Reading an antibody interface, one variant at a time

The target is 5-carboxymethyl-2-hydroxymuconate isomerase from an Oceanospirillaceae bacterium: MPHCVIEISNQLSNSVTPEKLLRSVFEVHVKSGLFEPDHIKVRCTGYDHQVCGTGSDRFIHATSHIMAGRTPEQKKGLSNMIVQCLIDLGITSAAMSAQVVDLDPSYVTFSD

The starting antibody Fv, numbered sequentially along each chain, is: VH: EVQLVESGGGLIQPGGSLRLSCAASGLTVSKYYMHWVRQAPGKGLEWVSVLGLEGDADYADSVKGRFTISRNNSKNTLYLQMNSLRAEDTAIYYCARVWDMQLSSWGQGTLVTVSS VL: DIQMTQSPSSVSASVGDRVTITCRASQGIDWGLAWYQQKPGKAPQLLIYAISSLQSGVPPRFSGSGSGTDFTLTITSLQPEDFASYYCQQIDYNMIITFGGGTKVEIK

Predicted complex (target, then binder):
Amino acid sequence: MPHCVIEISNQLSNSVTPEKLLRSVFEVHVKSGLFEPDHIKVRCTGYDHQVCGTGSDRFIHATSHIMAGRTPEQKKGLSNMIVQCLIDLGITSAAMSAQVVDLDPSYVTFSD
Amino acid sequence: EVQLVESGGGLIQPGGSLRLSCAASGLTVSKYYMHWVRQAPGKGLEWVSVLGLEGDADYADSVKGRFTISRNNSKNTLYLQMNSLRAEDTAIYYCARVWDMQLSSWGQGTLVTVSS
Amino acid sequence: DIQMTQSPSSVSASVGDRVTITCRASQGIDWGLAWYQQKPGKAPQLLIYAISSLQSGVPPRFSGSGSGTDFTLTITSLQPEDFASYYCQQIDYNMIITFGGGTKVEIK
């Protein structure tokens, strides 16, 4: 934890490389100071087909799954930082959003 | 427990140079955004510099071109190289890291006095 | 860079008084607004982070509020240990930090 999952229109791959996107979103989680850096995991998955109200039919949406106990202000702050990160990457003509979700108490990790 | 210990302050003449050190324990400096902040006697707090994860840096306008922030990962130590010092650089210098979206883990600071 | 205008620069108050300190940002701030207390000869201590969240160990007489460009620190019953200087601080996405000019709270 945290686990950040980025859902992205595949058409945006010409605007930002997955490597740059993932690194930038990872760095945002470090900047927030909410997490030990070694615990942060960021990944993305692409979509070939979508409909968006913007008319461009392109989107990027990030969901960060974190341990419970953060305040609403901290969670909204992280969401705002993620969206600002996407803007600074130069992503345009796409619906951009982020949210932060508490992990269920059933969350378990395994380490060797 | 995170501890940051500043050192290297002293009395120096204008135009001189000085290197401050911030020795860290309880965290690995290369994994965090590390900052220098200063406070002139009787004045408020002033941000000085930040060092990013990839070694990229930013500086306050008042010190740009004269100060360089850096780190030595094997010594787990942050540095501030201060060149072309001026009387207005006289201050207590603190290092800090960001935690919970604000500066935390402040050391006790090291005094730099720039005087003839 | 975001500029932080803090007021008042000083206030004289008695034990038991309500003290209000304000910070105004030159641009809207959605996150990263904190308040620090500093006693003479000591390093700053965090009071409030993320606009309104109390740091562990901070008495409930301290509170933070605000949004957009206007933020407030309130002490609802001033105690002898609260005579100190107070600073607001913002941090932007690029990790550039700006402090308010400070407010000295003194015994009347």

All structures and outcomes here are computed predictions, not measurements.

What happens with Y to H at light-chain position 49, in the framework?

Prediction: The variant is expected to be a much weaker binder than the start. Y49 rests against target Q74, and with histidine no reliable complex emerges. The smaller, more polar ring may cover that spot less well.

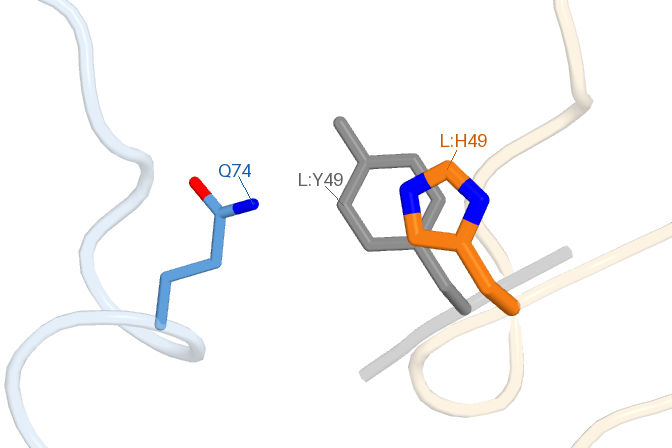
Light-chain Y to H at position 49 beside target Q74, with the old side chain gray, the new one orange and target residues blue. Only one of the repeated predictions is pictured each time, with dashes for its possible hydrogen bonds; the discussion ignores those that don't recur across predictions.

How does the starting design take Y to L at heavy-chain position 32 with S to G at light-chain position 52?

Prediction: It comes out far behind, with no dependable pose. Heavy-chain Y32 hydrogen-bonds to target E36 and lies against P37, while light-chain S52 hydrogen-bonds to target E73. Both replacements remove a hydroxyl, and either could be responsible.

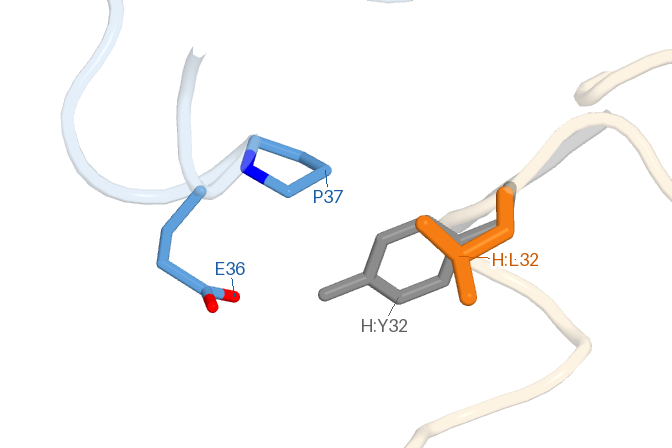
Heavy-chain Y to L at position 32, overlaid on the earlier pose near target E36 and P37.

What about D to R at light-chain position 30, in CDR-L1?

Prediction: This charge reversal is expected to hurt greatly. D30 only grazes target N80, yet the variant cannot be placed with confidence. So faint a contact does not explain the loss.

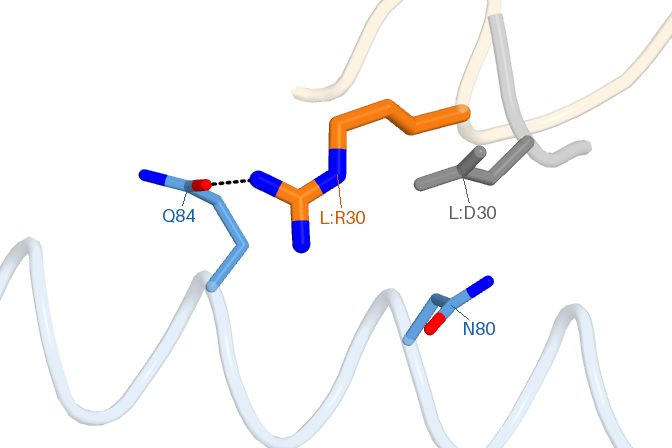
Light-chain D to R at position 30 near target N80 and Q84.

Does V to T at heavy-chain position 98, in CDR-H3, matter?

Prediction: It is predicted to be very harmful, leaving the pose uncertain. V98 merely brushes target K31, S32 and G33. Threonine is similar in size but polar, so it might disturb the loop's own packing.

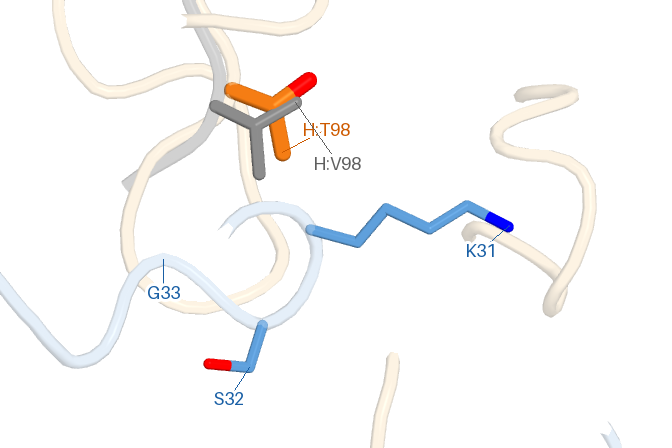
Heavy-chain V to T at position 98 near target K31, S32 and G33.

Suppose D to N at heavy-chain position 100 joins D to R at light-chain position 30 and S to G at light-chain position 53?

Prediction: The variant is predicted to bind worse than the start. Heavy-chain N100 keeps the backbone hydrogen bond to target G33 and adds a bond to Q74. Light-chain R30 lies against target Q84, and light-chain position 53 trades a faint touch of target T71 for one of E73. These contacts do not account for the decline.

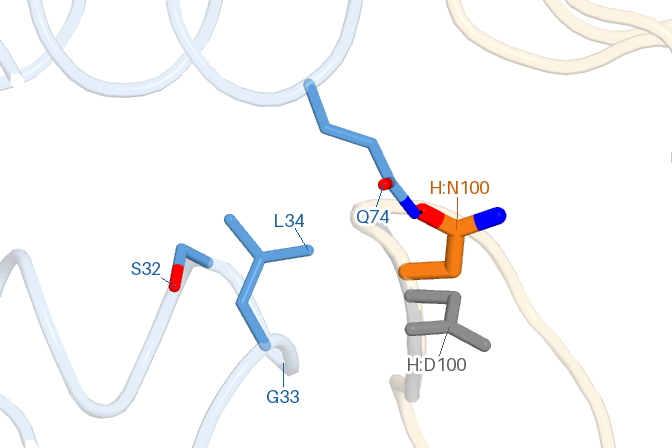
Heavy-chain D to N at position 100 near target G33 and Q74.

And W to Y at heavy-chain position 99, D to N at heavy-chain position 100 and G to S at light-chain position 32?

Prediction: These fall far behind the start, without a credible pose. Heavy-chain W99 covers target G33 and F35, which a smaller ring may do poorly. Light-chain G32 has no lasting target contact, but serine could constrain its loop. The effects cannot be separated.

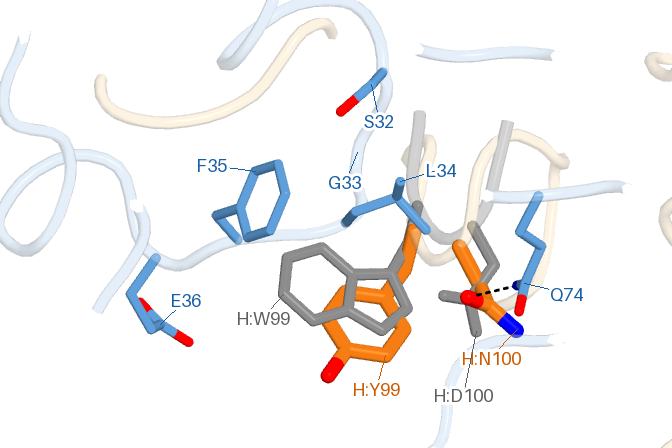
Heavy-chain W to Y at position 99 and D to N at position 100 near target G33, F35 and Q74.

What follows from L to R at heavy-chain position 53, in CDR-H2, with D to N at heavy-chain position 100?

Prediction: The pair is predicted to bind better, and both replacements enter the best design so far. Like leucine, heavy-chain R53 packs against target V30, but it also forms a salt bridge with E27. Heavy-chain Y33 gains a hydrogen bond to that glutamate, and heavy-chain E54 no longer crowds it with a like charge. Heavy-chain N100 retains the backbone bond to target G33. Better charge matching is a plausible cause, though neither replacement is tested alone.

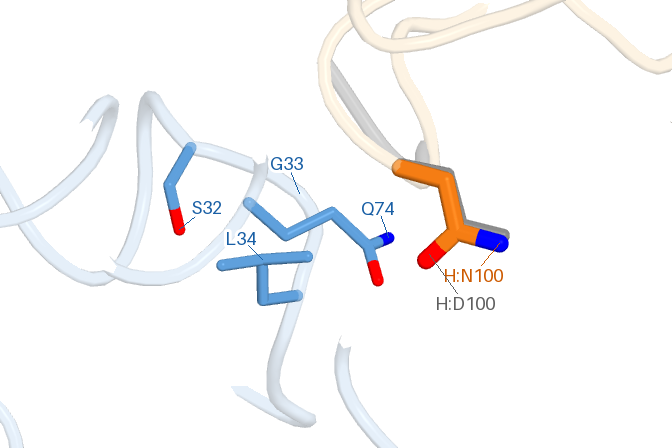
Heavy-chain D to N at position 100 beside target S32, G33, L34 and Q74.

How does this design respond to light-chain D to R at position 30, S to G at position 53 and Y to P at position 93?

Prediction: The variant comes out ahead, and all three replacements are carried forward. Where aspartate rested on target N80, light-chain R30 makes a backbone hydrogen bond to it, a hydrogen bond to Q84 and a salt bridge with D88. Light-chain P93 gives up tyrosine's packing on target V28, Q84 and C85 but keeps the backbone bond to K31. Light-chain G53 hardly meets the target, while light-chain Y49 gains a hydrogen bond to target T71.

Arginine at light-chain position 30 fared poorly in both earlier variants, which kept Y93. Removing that ring may let it reach target D88, although other residues differ too.

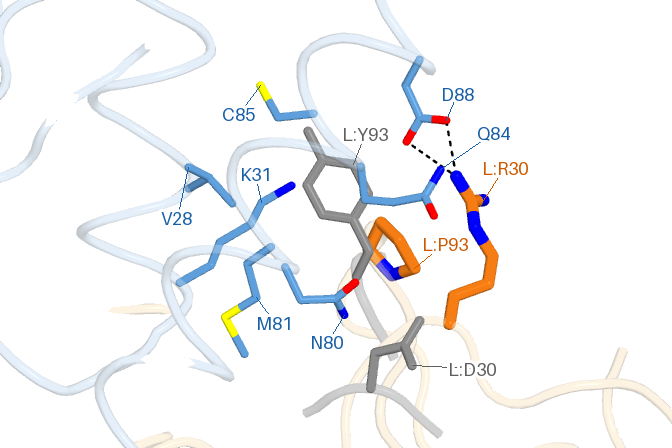
Light-chain Y to P at position 93 and D to R at position 30 near target K31, N80, Q84 and D88.

What if the heavy chain takes K to Y at position 31 and R to N at position 53?

Prediction: This is expected to be a weaker binder than the best design so far. Heavy-chain Y31 lies on target E36 and P37 but lacks lysine's salt bridge with D38. Heavy-chain N53 still meets target V30 but loses the bridge to E27. Heavy-chain Y32 and Y33 also lose their hydrogen bonds. Neutral side chains seem to suit this acidic surface less well.

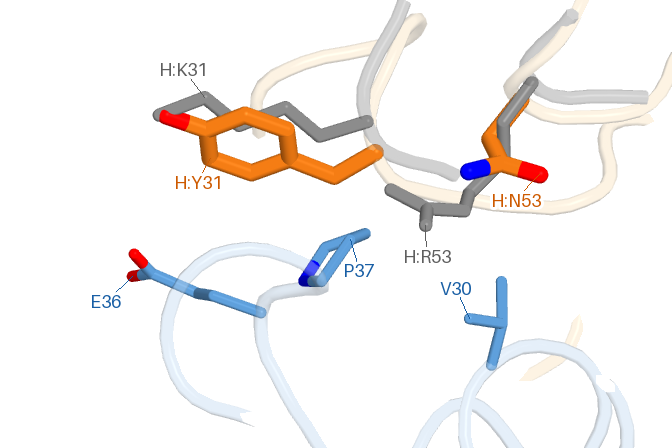
Heavy-chain K to Y at position 31 and R to N at position 53 near target V30, E36 and P37, with the old binder overlaid on the new pose.

Next, what of heavy-chain Y to K at position 32 and Y to V at position 33, plus light-chain S to G at position 52?

Prediction: Binding is predicted to be far worse, and no trustworthy pose remains. Heavy-chain Y32 bonds to target E36, while heavy-chain Y33 bonds to target E27 and spreads over V30 and K31. Light-chain S52 now only skims target E73, so losing the tyrosines is the likelier cause.

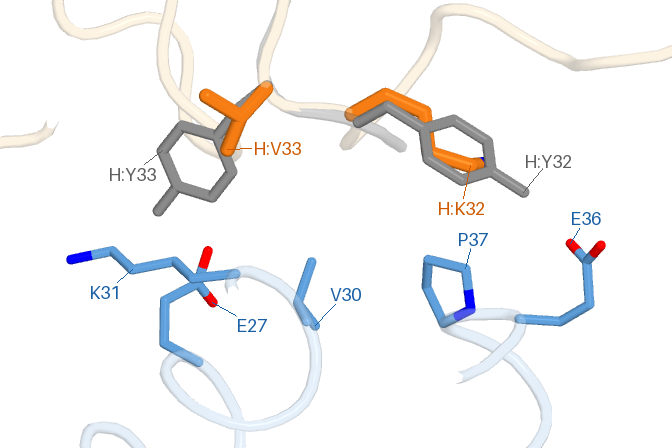
Heavy-chain Y to K at position 32 and Y to V at position 33, overlaid on the earlier pose near target E27, V30, K31 and E36.

Where do heavy-chain Y to E at position 33, light-chain W to L at position 31 and light-chain G to Y at position 53 lead?

Prediction: They come out well behind, by a large margin and with no settled complex. Heavy-chain E33 would put a negative charge beside target E27. Leucine offers less surface than light-chain W31, which spans target V28, K31 and M81, and light-chain Y53 adds bulk near target E73. Any of these could contribute.

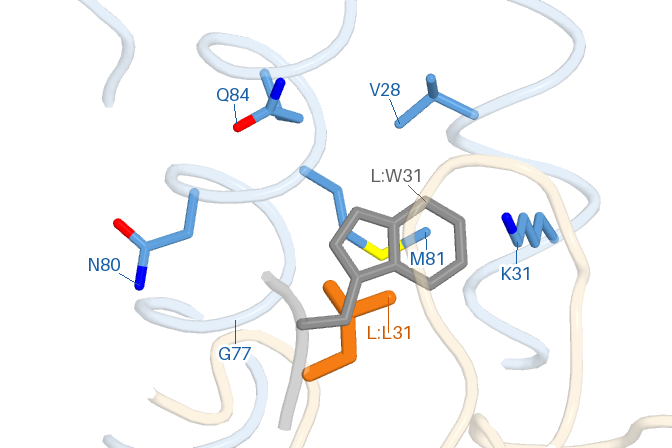
Light-chain W to L at position 31 near target V28, K31 and M81.

Consider heavy-chain W to L at position 99 and M to G at position 101, with light-chain W to F at position 31. What is their effect?

Prediction: Together they are expected to hurt severely, and the pose becomes unreliable. Heavy-chain M101 nestles among target L34, Q74, G77 and M81, and its backbone bonds to S32. Glycine has no side chain to fill that space, and shrinking both tryptophans probably strips away more packing.

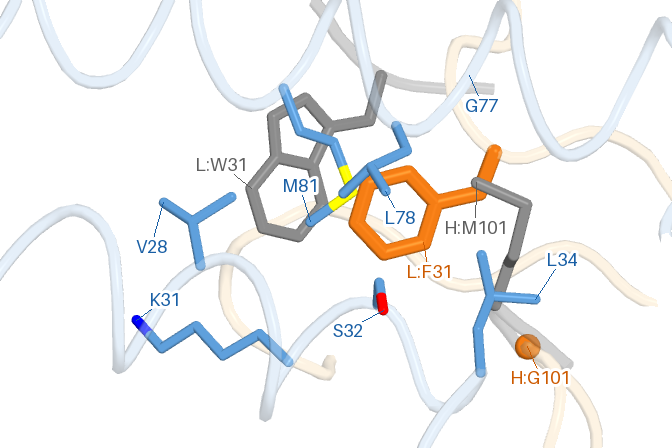
Heavy-chain M to G at position 101 and light-chain W to F at position 31 near target V28, L34, G77 and M81.

How about heavy-chain V to R at position 98, light-chain R to P at position 30 and light-chain P to S at position 93?

Prediction: A much weaker binder is expected, with no convincing placement. Light-chain P30 cannot bridge to target D88, and light-chain S93 may loosen the loop that bonds to target K31. Heavy-chain R98 brings bulk and charge where valine scarcely meets the target. No single cause is isolated.

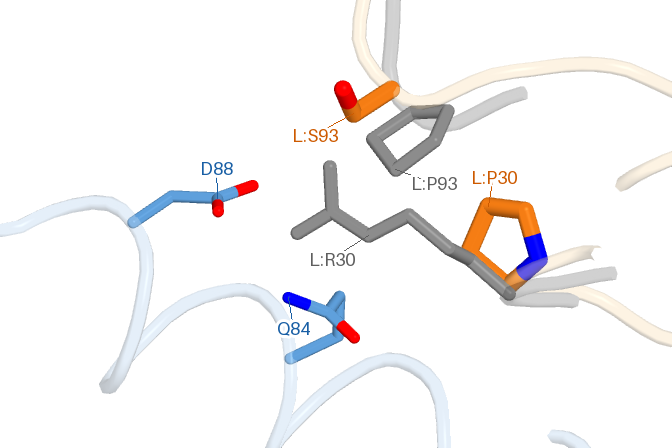
Light-chain R to P at position 30 and P to S at position 93, overlaid on the earlier pose near target Q84 and D88.

What does heavy-chain V to T at position 98 do alongside light-chain G to R at position 53?

Prediction: The combination is predicted to be very harmful, again without a firm pose. Both original residues contact the target only faintly. Arginine might seem suited to nearby target E73, but the threonine was already damaging alone and may explain this result.

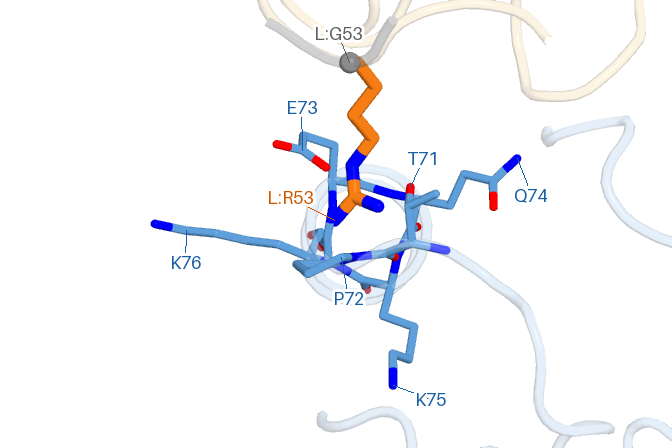
Light-chain G to R at position 53, overlaid on the earlier pose near target T71, E73 and Q74.

What happens with light-chain R to S at position 30 and G to S at position 53?

Prediction: The variant falls behind the best design so far. Light-chain S30 touches target Q84 but loses arginine's bonds to N80, Q84 and D88. Light-chain S53 gains a hydrogen bond to target T71 as light-chain Y49 loses its own. This supports a role for arginine's reach and charge once light-chain P93 is present.

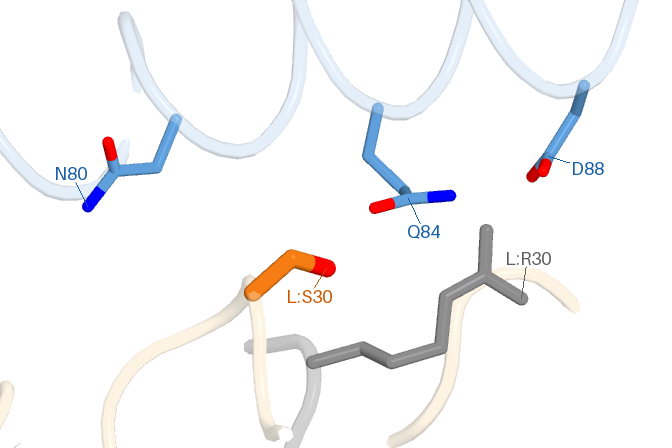
Light-chain R to S at position 30 near target N80, Q84 and D88.

Does Q to G at heavy-chain position 102, in CDR-H3, make a difference?

Prediction: It is expected to help, and it joins the best design so far. Neither residue holds a steady target contact. Neighboring heavy-chain M101 shifts from target M81 to L78, and light-chain W31 gains packing on target Q84. The benefit is probably indirect, perhaps because glycine lets the loop settle differently.

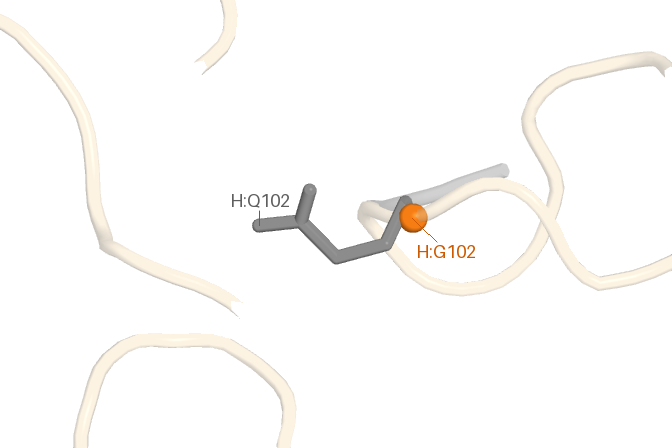
Heavy-chain Q to G at position 102, with no target residue close enough to draw.

And A to I at light-chain position 50, in CDR-L2?

Prediction: This is predicted to bind worse. Alanine sits against target E73, whereas isoleucine meets G77. Light-chain Y49 loses its packing on target E73, and heavy-chain M101 trades target Q74 for M81. The branched side chain may push its neighbors out of place.

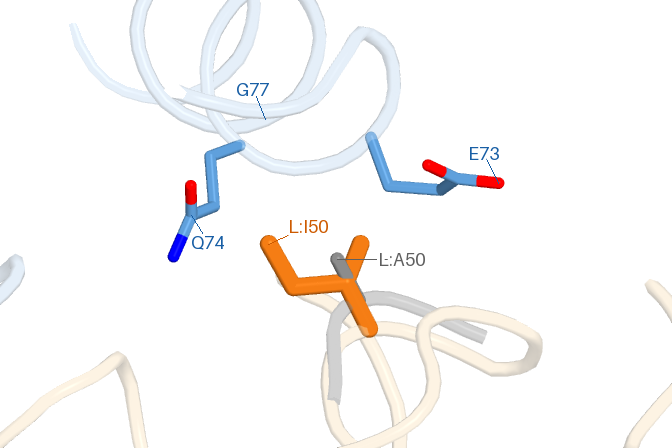
Light-chain A to I at position 50 near target E73, Q74 and G77.

The best design overall carries heavy-chain R53, N100 and G102 with light-chain R30, G53 and P93. It has a confidently modelled interface and is predicted to bind far better than the start.

Its sequence is: VH: EVQLVESGGGLIQPGGSLRLSCAASGLTVSKYYMHWVRQAPGKGLEWVSVLGREGDADYADSVKGRFTISRNNSKNTLYLQMNSLRAEDTAIYYCARVWNMGLSSWGQGTLVTVSS VL: DIQMTQSPSSVSASVGDRVTITCRASQGIRWGLAWYQQKPGKAPQLLIYAISGLQSGVPPRFSGSGSGTDFTLTITSLQPEDFASYYCQQIDPNMIITFGGGTKVEIK

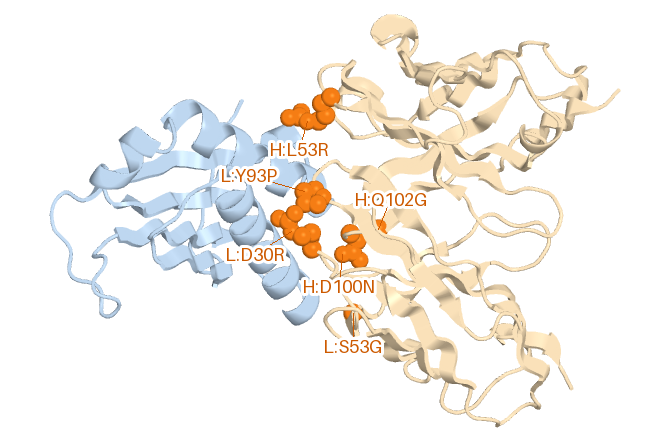
The final complex, with the target pale blue, the binder pale orange and side chains that differ from the start as orange spheres.

The predictions favor positive side chains facing the target's acidic residues: heavy-chain K31 at target D38, heavy-chain R53 at target E27, and light-chain R30 at target D88, the last only in designs with light-chain P93. They favor tyrosines that both pack and hydrogen-bond, at heavy-chain positions 32 and 33 and light-chain position 49. Large hydrophobic residues supply the rest of the main packing: heavy-chain W99 over target G33 and F35, heavy-chain M101 by target L34 and L78, and light-chain W31 across target V28 and M81. Heavy-chain N100 and M101 also hold target G33 and S32 through backbone bonds.

Around these contacts, the predictions favor valine at heavy-chain position 98, glycine at heavy-chain position 102 and a small alanine at light-chain position 50. They argue against shrinking the aromatic residues, removing the salt bridges or putting negative charge near target E27, though much of that evidence comes from combined replacements.